Biochemist: Which surface does this minibinder cover on its target, a transcriptional regulator from Pasteurellaceae?

The target sequence is: MALNHAKGREEPPLPSNPKFRNLRFQTSPQELIAQVLKQEPSKWLSVKEITYQAMKLDGQEIEEVIPYKQSQTIACTLNYLKYKSLVEKCLIDNSQHWRLRTLEQG

The 85-residue starting binder is: SEESESKAEKEAIIARAFKLLLEAMSEADELEEENEDEVEELEEEIKKVFTTLYTAVDQGASLSTLKSIESKLKEILIKIKAVKQ

Modelled complex:
Amino acid sequence: MALNHAKGREEPPLPSNPKFRNLRFQTSPQELIAQVLKQEPSKWLSVKEITYQAMKLDGQEIEEVIPYKQSQTIACTLNYLKYKSLVEKCLIDNSQHWRLRTLEQG
Amino acid sequence: SEESESKAEKEAIIARAFKLLLEAMSEADELEEENEDEVEELEEEIKKVFTTLYTAVDQGASLSTLKSIESKLKEILIKIKAVKQ
């Protein structure tokens, strides 16, 4: 029986694996970024805003200040995606902003 | 053209470098507290190479500089995996 796919009480879901307590995100950062940016595809979002929304989607509690490790992971993932031609960036008010790349056919 | 090939090569290295950096952060996060001194050193190396890569990309670094950063990231990953064993 596949974990977390079963219905009913035949087998209880596995508890959270303790080794994942140090993970910055439970879900793939790429998938979280895609979800955040797809909500308003024409809107430019800062790393801070994307990190906040990604953590919210990931079910994390959000403090007053975005944690360094989560922000670092989002920034690195955005840059990776940029050089894979999936997102684009623009400097707005001295802060890098991001959105999904608009696909064009030449 | 040589300009298009150089740009494409740089972009491929940059993509690989950020992917290696993400992998290093993930692997380091799994290290046990019993390796406290080694973990602290590795996390400091990760912070330094993150800053180096980010700055290099922003400033339009040379191909050789980008290759050096990629090699450093591979070395960091080897160190992290050695600690996990």

Structural biologist: Mainly a helical face running from Lys69 past Cys76 to Tyr80 and Tyr83, plus the target's loop residue Arg24. The binder lays its first two helices across it. All structures and changes in binding here come from computation, not measurement.

Biochemist: The starting binder is our working design, then. What does M25V+E43Y do?

Structural biologist: The binder's Met25, in helix 1, rests against target Arg24, Gln72 and Cys76, while its Glu43, in helix 2, forms a salt bridge with Lys69. The predicted loss is large. Val25 reaches only Arg24, Tyr43 grazes target Asn22, and binder Val57 leaves Tyr83. Both the shorter reach and the missing charge may contribute.

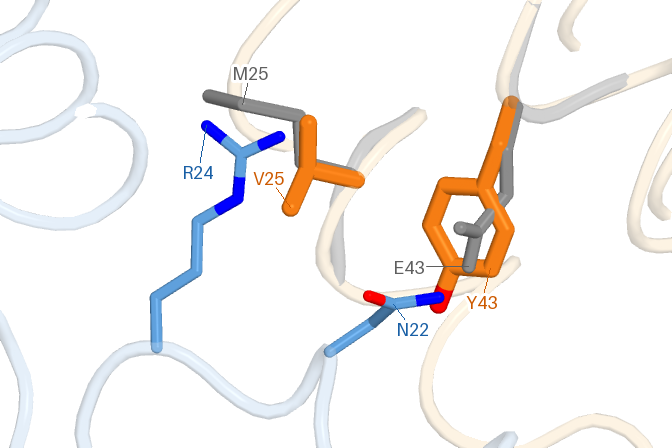
M25V+E43Y near target Asn22 and Arg24, with old side chains gray, new ones orange and target residues blue. Dashes in these pictures mark polar contacts in a single prediction; a bond that most other predictions lack is treated as absent in the text.

Biochemist: And F50I+V57W?

Structural biologist: On binder helix 2, Phe50 meets target Gln72 and Cys76, and Val57 meets Tyr83. The pair is predicted to be very harmful. No reliable bound arrangement emerges, so I can only suggest that isoleucine leaves a gap or tryptophan crowds its neighbors.

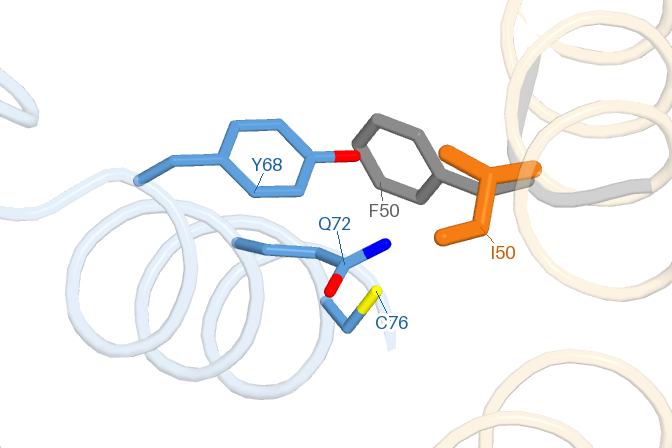
F50I overlaid on the earlier pose, with target Tyr68, Gln72 and Cys76.

Biochemist: What about M25Y+I46Q?

Structural biologist: Binder Met25 spans target Arg24, Gln72 and Cys76; Ile46, on helix 2, just brushes Gln72. This is a predicted loss. Tyr25 keeps methionine's partners, adds target Thr73 and hydrogen-bonds to Gln72, while Gln46 skims Arg24. Those contacts don't explain the decline.

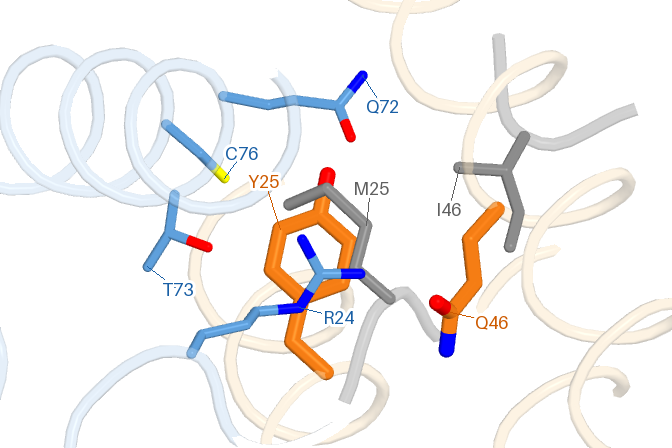
M25Y+I46Q with target Arg24, Gln72, Thr73 and Cys76.

Biochemist: How does F18P+F50I fare?

Structural biologist: Phe18, on binder helix 1, covers target Cys76, Asn79 and Tyr80, and Phe50 lies against Gln72 and Cys76. A large loss is predicted, with no dependable placement of the binder. Both rings are gone, and proline, lacking a backbone amide hydrogen, may also disturb the helix.

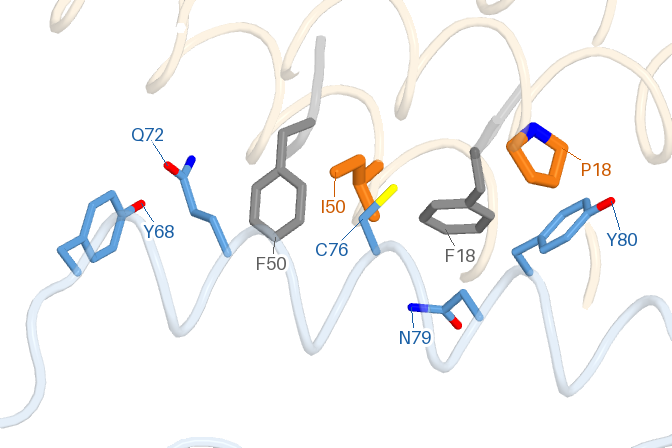
F18P+F50I with target Gln72, Cys76, Asn79 and Tyr80.

Biochemist: What happens with L21W+E43W?

Structural biologist: The binder's Leu21 touches target Cys76, and its Glu43 pairs with Lys69. These mutations are predicted to be very harmful. Trp21 contacts Gln72 and Cys76, and Trp43 leans on Lys69, but the binder shifts, its Leu22 losing Thr77 and its Met25 losing Cys76. The bulky rings may displace existing packing.

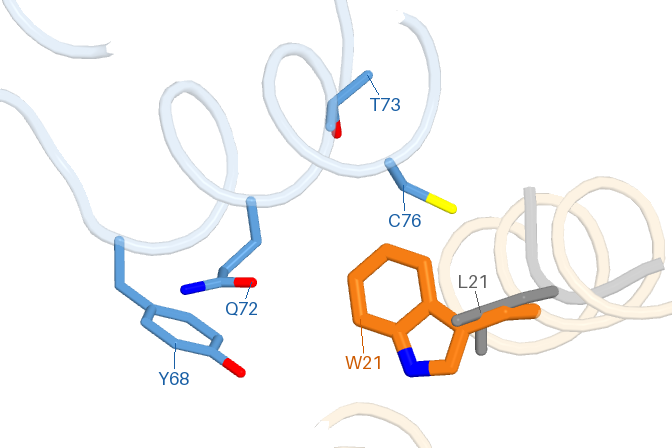
L21W beside target Tyr68, Gln72, Thr73 and Cys76.

Biochemist: And F18N+L22R?

Structural biologist: Binder Phe18 sits over target Cys76, Asn79 and Tyr80; a turn along, Leu22 fits against Thr73, Cys76 and Thr77. The result is a large predicted loss, and the complex is uncertain. Burying an amide and a charge where hydrophobic groups sat is probably costly, since both must shed water.

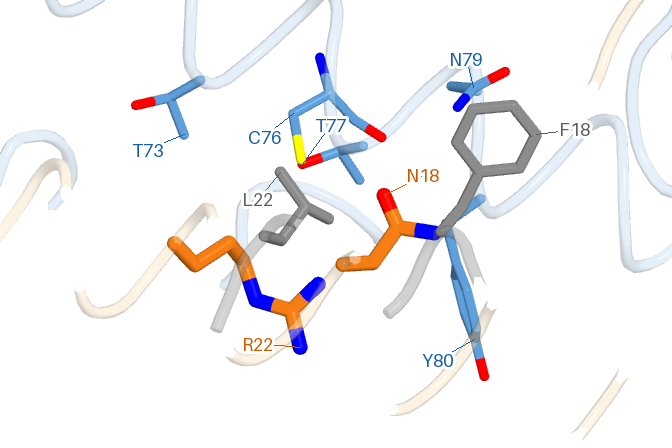
F18N+L22R with target Thr73, Cys76, Thr77, Asn79 and Tyr80.

Biochemist: What comes of L21W+D29T?

Structural biologist: On binder helix 1, Leu21 meets target Cys76, and Asp29 forms salt bridges with Arg24 and Lys69. The predicted loss is large, with no trustworthy pose. Threonine cannot replace aspartate's charge, but Trp21 also appeared in an earlier loss, so either could be responsible.

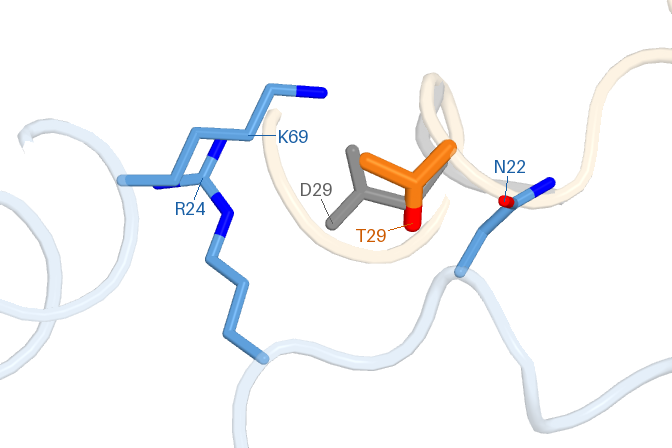
D29T overlaid on the earlier pose, with target Asn22, Arg24 and Lys69.

Biochemist: How about F18Q+Y54H?

Structural biologist: Binder Phe18 covers target Cys76, Asn79 and Tyr80, whereas Tyr54, on helix 2, hardly reaches Asn79. The combination is predicted to be very harmful. The binder's position is unresolved; plausibly, polar glutamine is a poor substitute for a broad hydrophobic ring, though histidine may contribute.

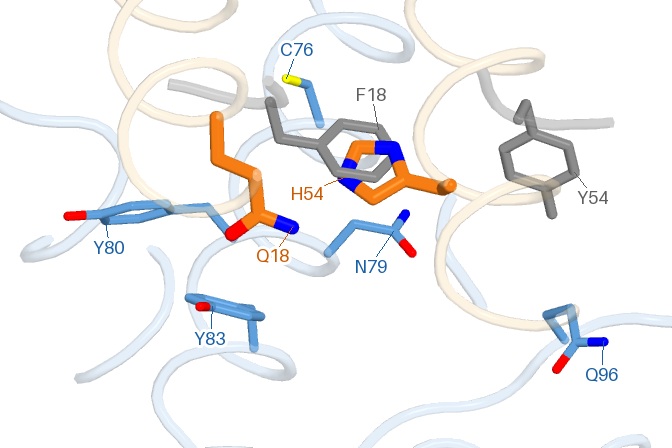
F18Q+Y54H near target Cys76, Asn79, Tyr80 and Tyr83.

Biochemist: What does E11V+L22W give?

Structural biologist: Early in binder helix 1, Glu11 lies against target Tyr83, while Leu22 contacts Thr73, Cys76 and Thr77. This trial gives a large predicted loss. Val11 retains Tyr83, but Trp22 only skims leucine's partners and target Pro29. The indole seems too big to settle where leucine fits.

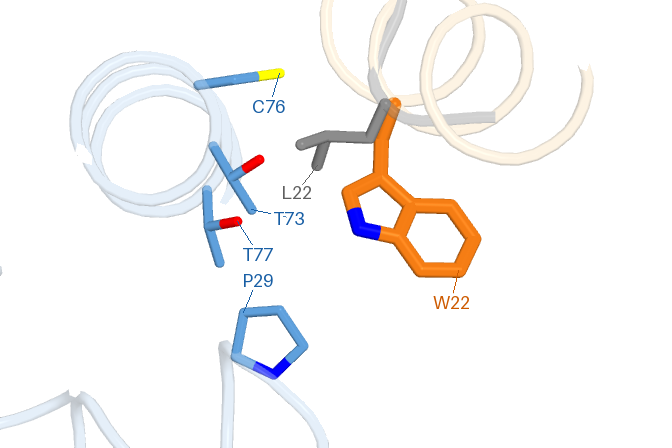
L22W with target Pro29, Thr73, Cys76 and Thr77.

Biochemist: And I46L+K47L?

Structural biologist: In binder helix 2, Ile46 grazes target Gln72 and Lys47 rests on Tyr68. The change is predicted to be harmful. The leucines keep those contacts, while the binder shifts and its Leu31 gains a backbone hydrogen bond to target Asn22. The contacts offer no clear cause.

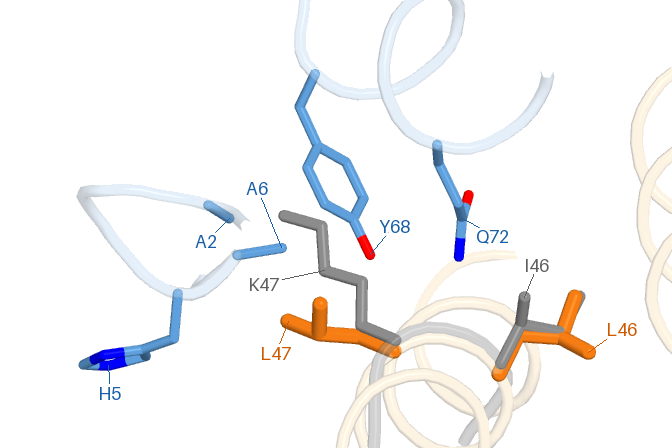
I46L+K47L near target Tyr68 and Gln72, with the old binder overlaid on the new pose.

Biochemist: What about A15N+I46K?

Structural biologist: Ala15, on binder helix 1, lightly touches target Tyr80, Tyr83 and Lys84, as Ile46 does Gln72. A large predicted loss follows, without a convincing pose. Asparagine may lack room beside the tyrosines, or lysine may be unwelcome near the target's positive charges.

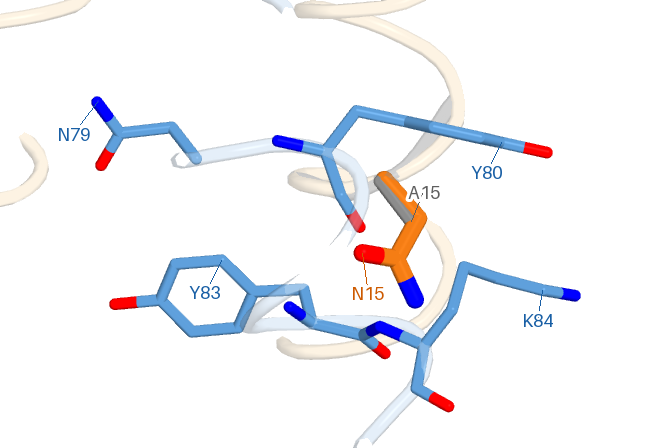
A15N overlaid on the earlier pose, with target Asn79, Tyr80, Tyr83 and Lys84.

Biochemist: How does I13L+Y54F compare?

Structural biologist: Ile13, on binder helix 1, has no lasting target contact, and Tyr54 only brushes Asn79. Here there is a predicted gain, and both mutations enter the working design. Leu13 stays off the interface, but Phe54 settles against target Ala75, Cys76 and Asn79, while binder Lys47 leaves Tyr68. Removing the hydroxyl probably lets the ring sit closer, although neither mutation is tested alone.

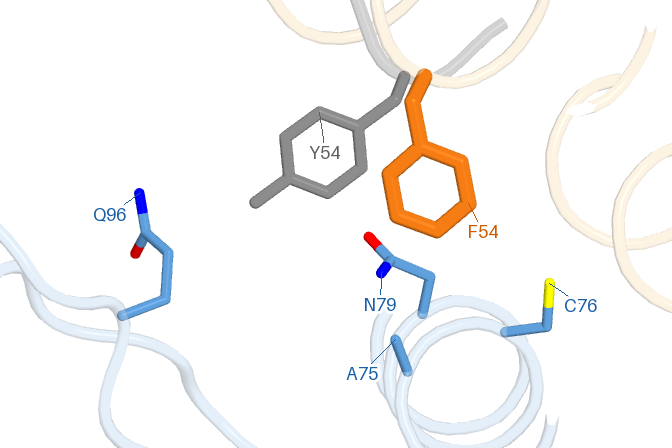
Y54F with target Ala75, Cys76, Asn79 and Gln96.

Biochemist: On that background, what does L31Q+E34Q do?

Structural biologist: Leu31 and Glu34 lie in a binder loop, neither steadily touching the target. The pair is predicted to be harmless, with essentially no change, and is not kept. Neither glutamine finds a partner, which is probably why they matter little.

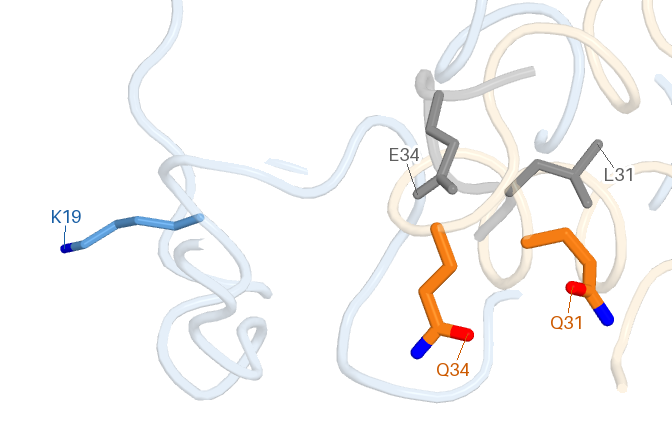
L31Q+E34Q with target Lys19.

Biochemist: And F18M+E43L?

Structural biologist: Binder Phe18 now contacts target Cys76, Asn79, Tyr80 and Tyr83, and Glu43 pairs with Lys69. The predicted loss is large. Met18 keeps all but Tyr83, and Leu43 disengages. The binder shifts, its Ser26 hydrogen-bonding to the backbone of target Arg21, and its Glu32 and Asp58 pairing with Lys69 and Lys89. These additions apparently cannot offset losing the ring, the original salt bridge, or both.

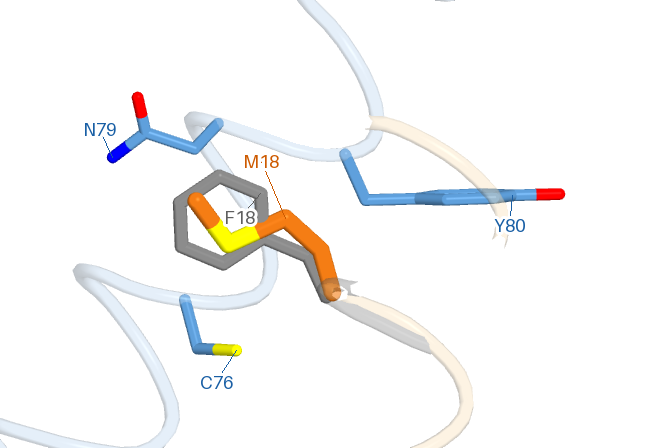
F18M near target Cys76, Asn79 and Tyr80, with the old binder overlaid on the new pose.

Biochemist: What happens with M25A+E33M?

Structural biologist: Binder Met25 lies across target Arg24, Gln72 and Cys76, and Glu33, in the binder's loop, forms a salt bridge with Arg21. This is predicted to be very harmful. Ala25 scarcely reaches Gln72 and Met33 has no stable partner, though binder Lys47 regains Tyr68. Lost packing and lost charge pairing are both plausible causes.

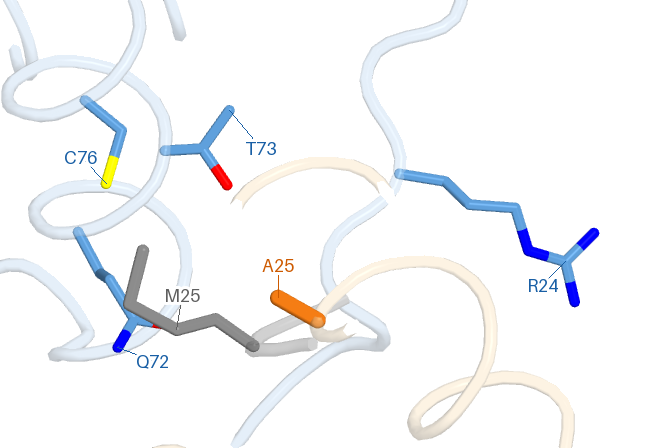
M25A with target Arg24, Gln72, Thr73 and Cys76.

Biochemist: How about S26Y+E30A?

Structural biologist: Late in binder helix 1, Ser26 has no consistent target contact, and Glu30 grazes target Phe20 and Leu23. The pair is predicted to be helpful and joins the working design. Tyr26 lies against target Arg24 and Thr73, while Ala30 has no steady contact. The ring likely fills space that serine cannot reach, though alanine's preference for helices could also help.

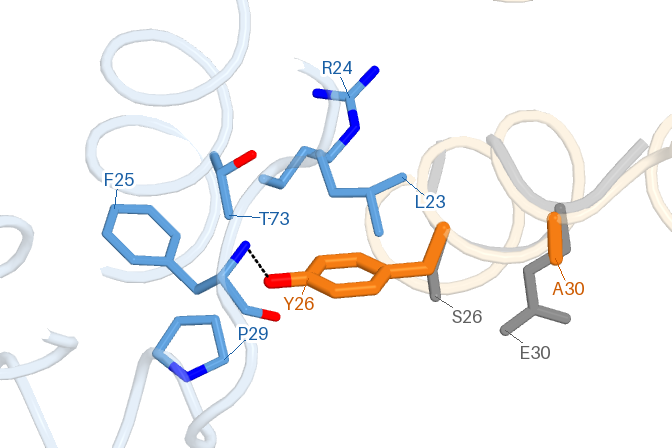
S26Y+E30A with target Leu23, Arg24, Phe25, Pro29 and Thr73.

Biochemist: What does A15P+F18Y do?

Structural biologist: Binder Ala15 now nestles against target Tyr80, Tyr83 and Lys84, with Phe18 on Cys76, Asn79 and Tyr80. It's a predicted loss. Pro15 drops Lys84, while Tyr18 keeps the ring's partners and adds Tyr83. Elsewhere, the binder's Glu43 regains its Lys69 salt bridge, but its Glu11 loses Tyr83 and its Leu22 loses Thr77. Proline may distort helix 1; tyrosine's own effect is unclear.

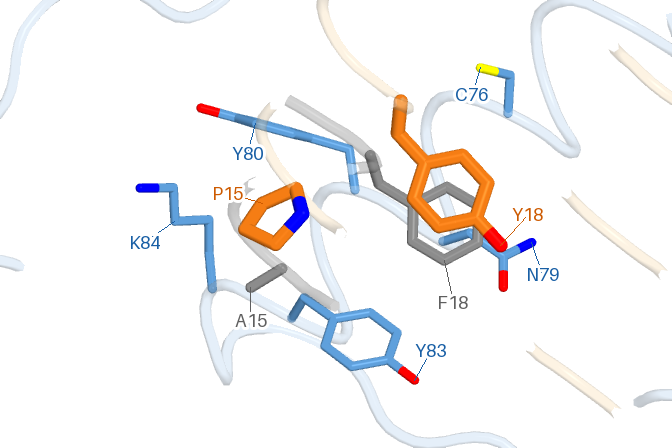
A15P+F18Y with target Cys76, Asn79, Tyr80, Tyr83 and Lys84.

Biochemist: And E43D+K47Q?

Structural biologist: In the working design, neither Glu43 nor Lys47 holds a steady target contact. Predicted binding is about unchanged, so the mutations are not retained. Asp43 remains unengaged, and Gln47 hydrogen-bonds to target Gln72, perhaps merely replacing a bond to water.

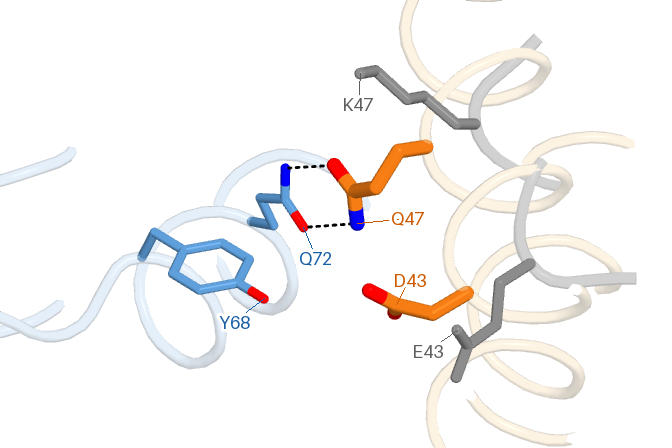
E43D+K47Q with target Tyr68 and Gln72.

Biochemist: Which design is best overall?

Structural biologist: The one carrying I13L+S26Y+E30A+Y54F, a large predicted gain over the start, with a confidently modelled interface.

Its sequence is: SEESESKAEKEALIARAFKLLLEAMYEADALEEENEDEVEELEEEIKKVFTTLFTAVDQGASLSTLKSIESKLKEILIKIKAVKQ

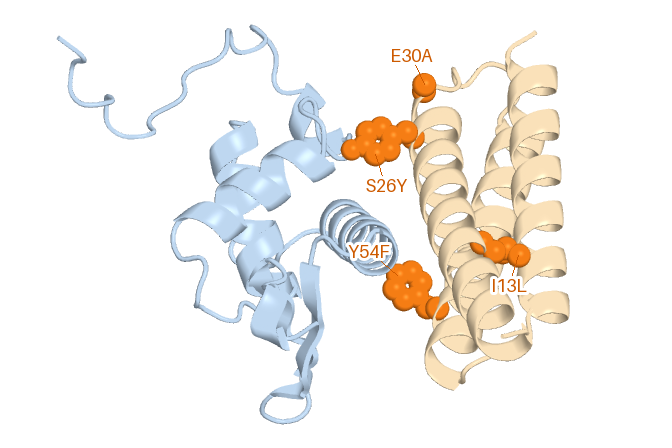
The final complex, with the target pale blue, the binder pale orange and the I13L+S26Y+E30A+Y54F side chains as orange spheres.

Biochemist: So what does this target want from a binder?

Structural biologist: The predictions favor close hydrophobic packing on and around target Cys76. On the binder, that means phenylalanine at 18 and 50, leucine at 21 and 22, and a long, flexible methionine at 25. The gains come with Phe54 against target Ala75 and Cys76, and Tyr26 against Arg24 and Thr73. At one end, the binder's acidic Asp29 pairs with target Arg24 and Lys69. At the other, its small Ala15, with Glu11, Ile14, Lys19 and Val57, fits around target Tyr80 and Tyr83.

Because the mutations come in pairs, lessons about single positions are inferences. Still, the predictions argue against polar amides at binder position 18, tryptophan at 21 or 22, short side chains at 25, and proline in helix 1. They favor adding well-fitted rings beside the existing packing over trading that packing for extra hydrogen bonds or salt bridges.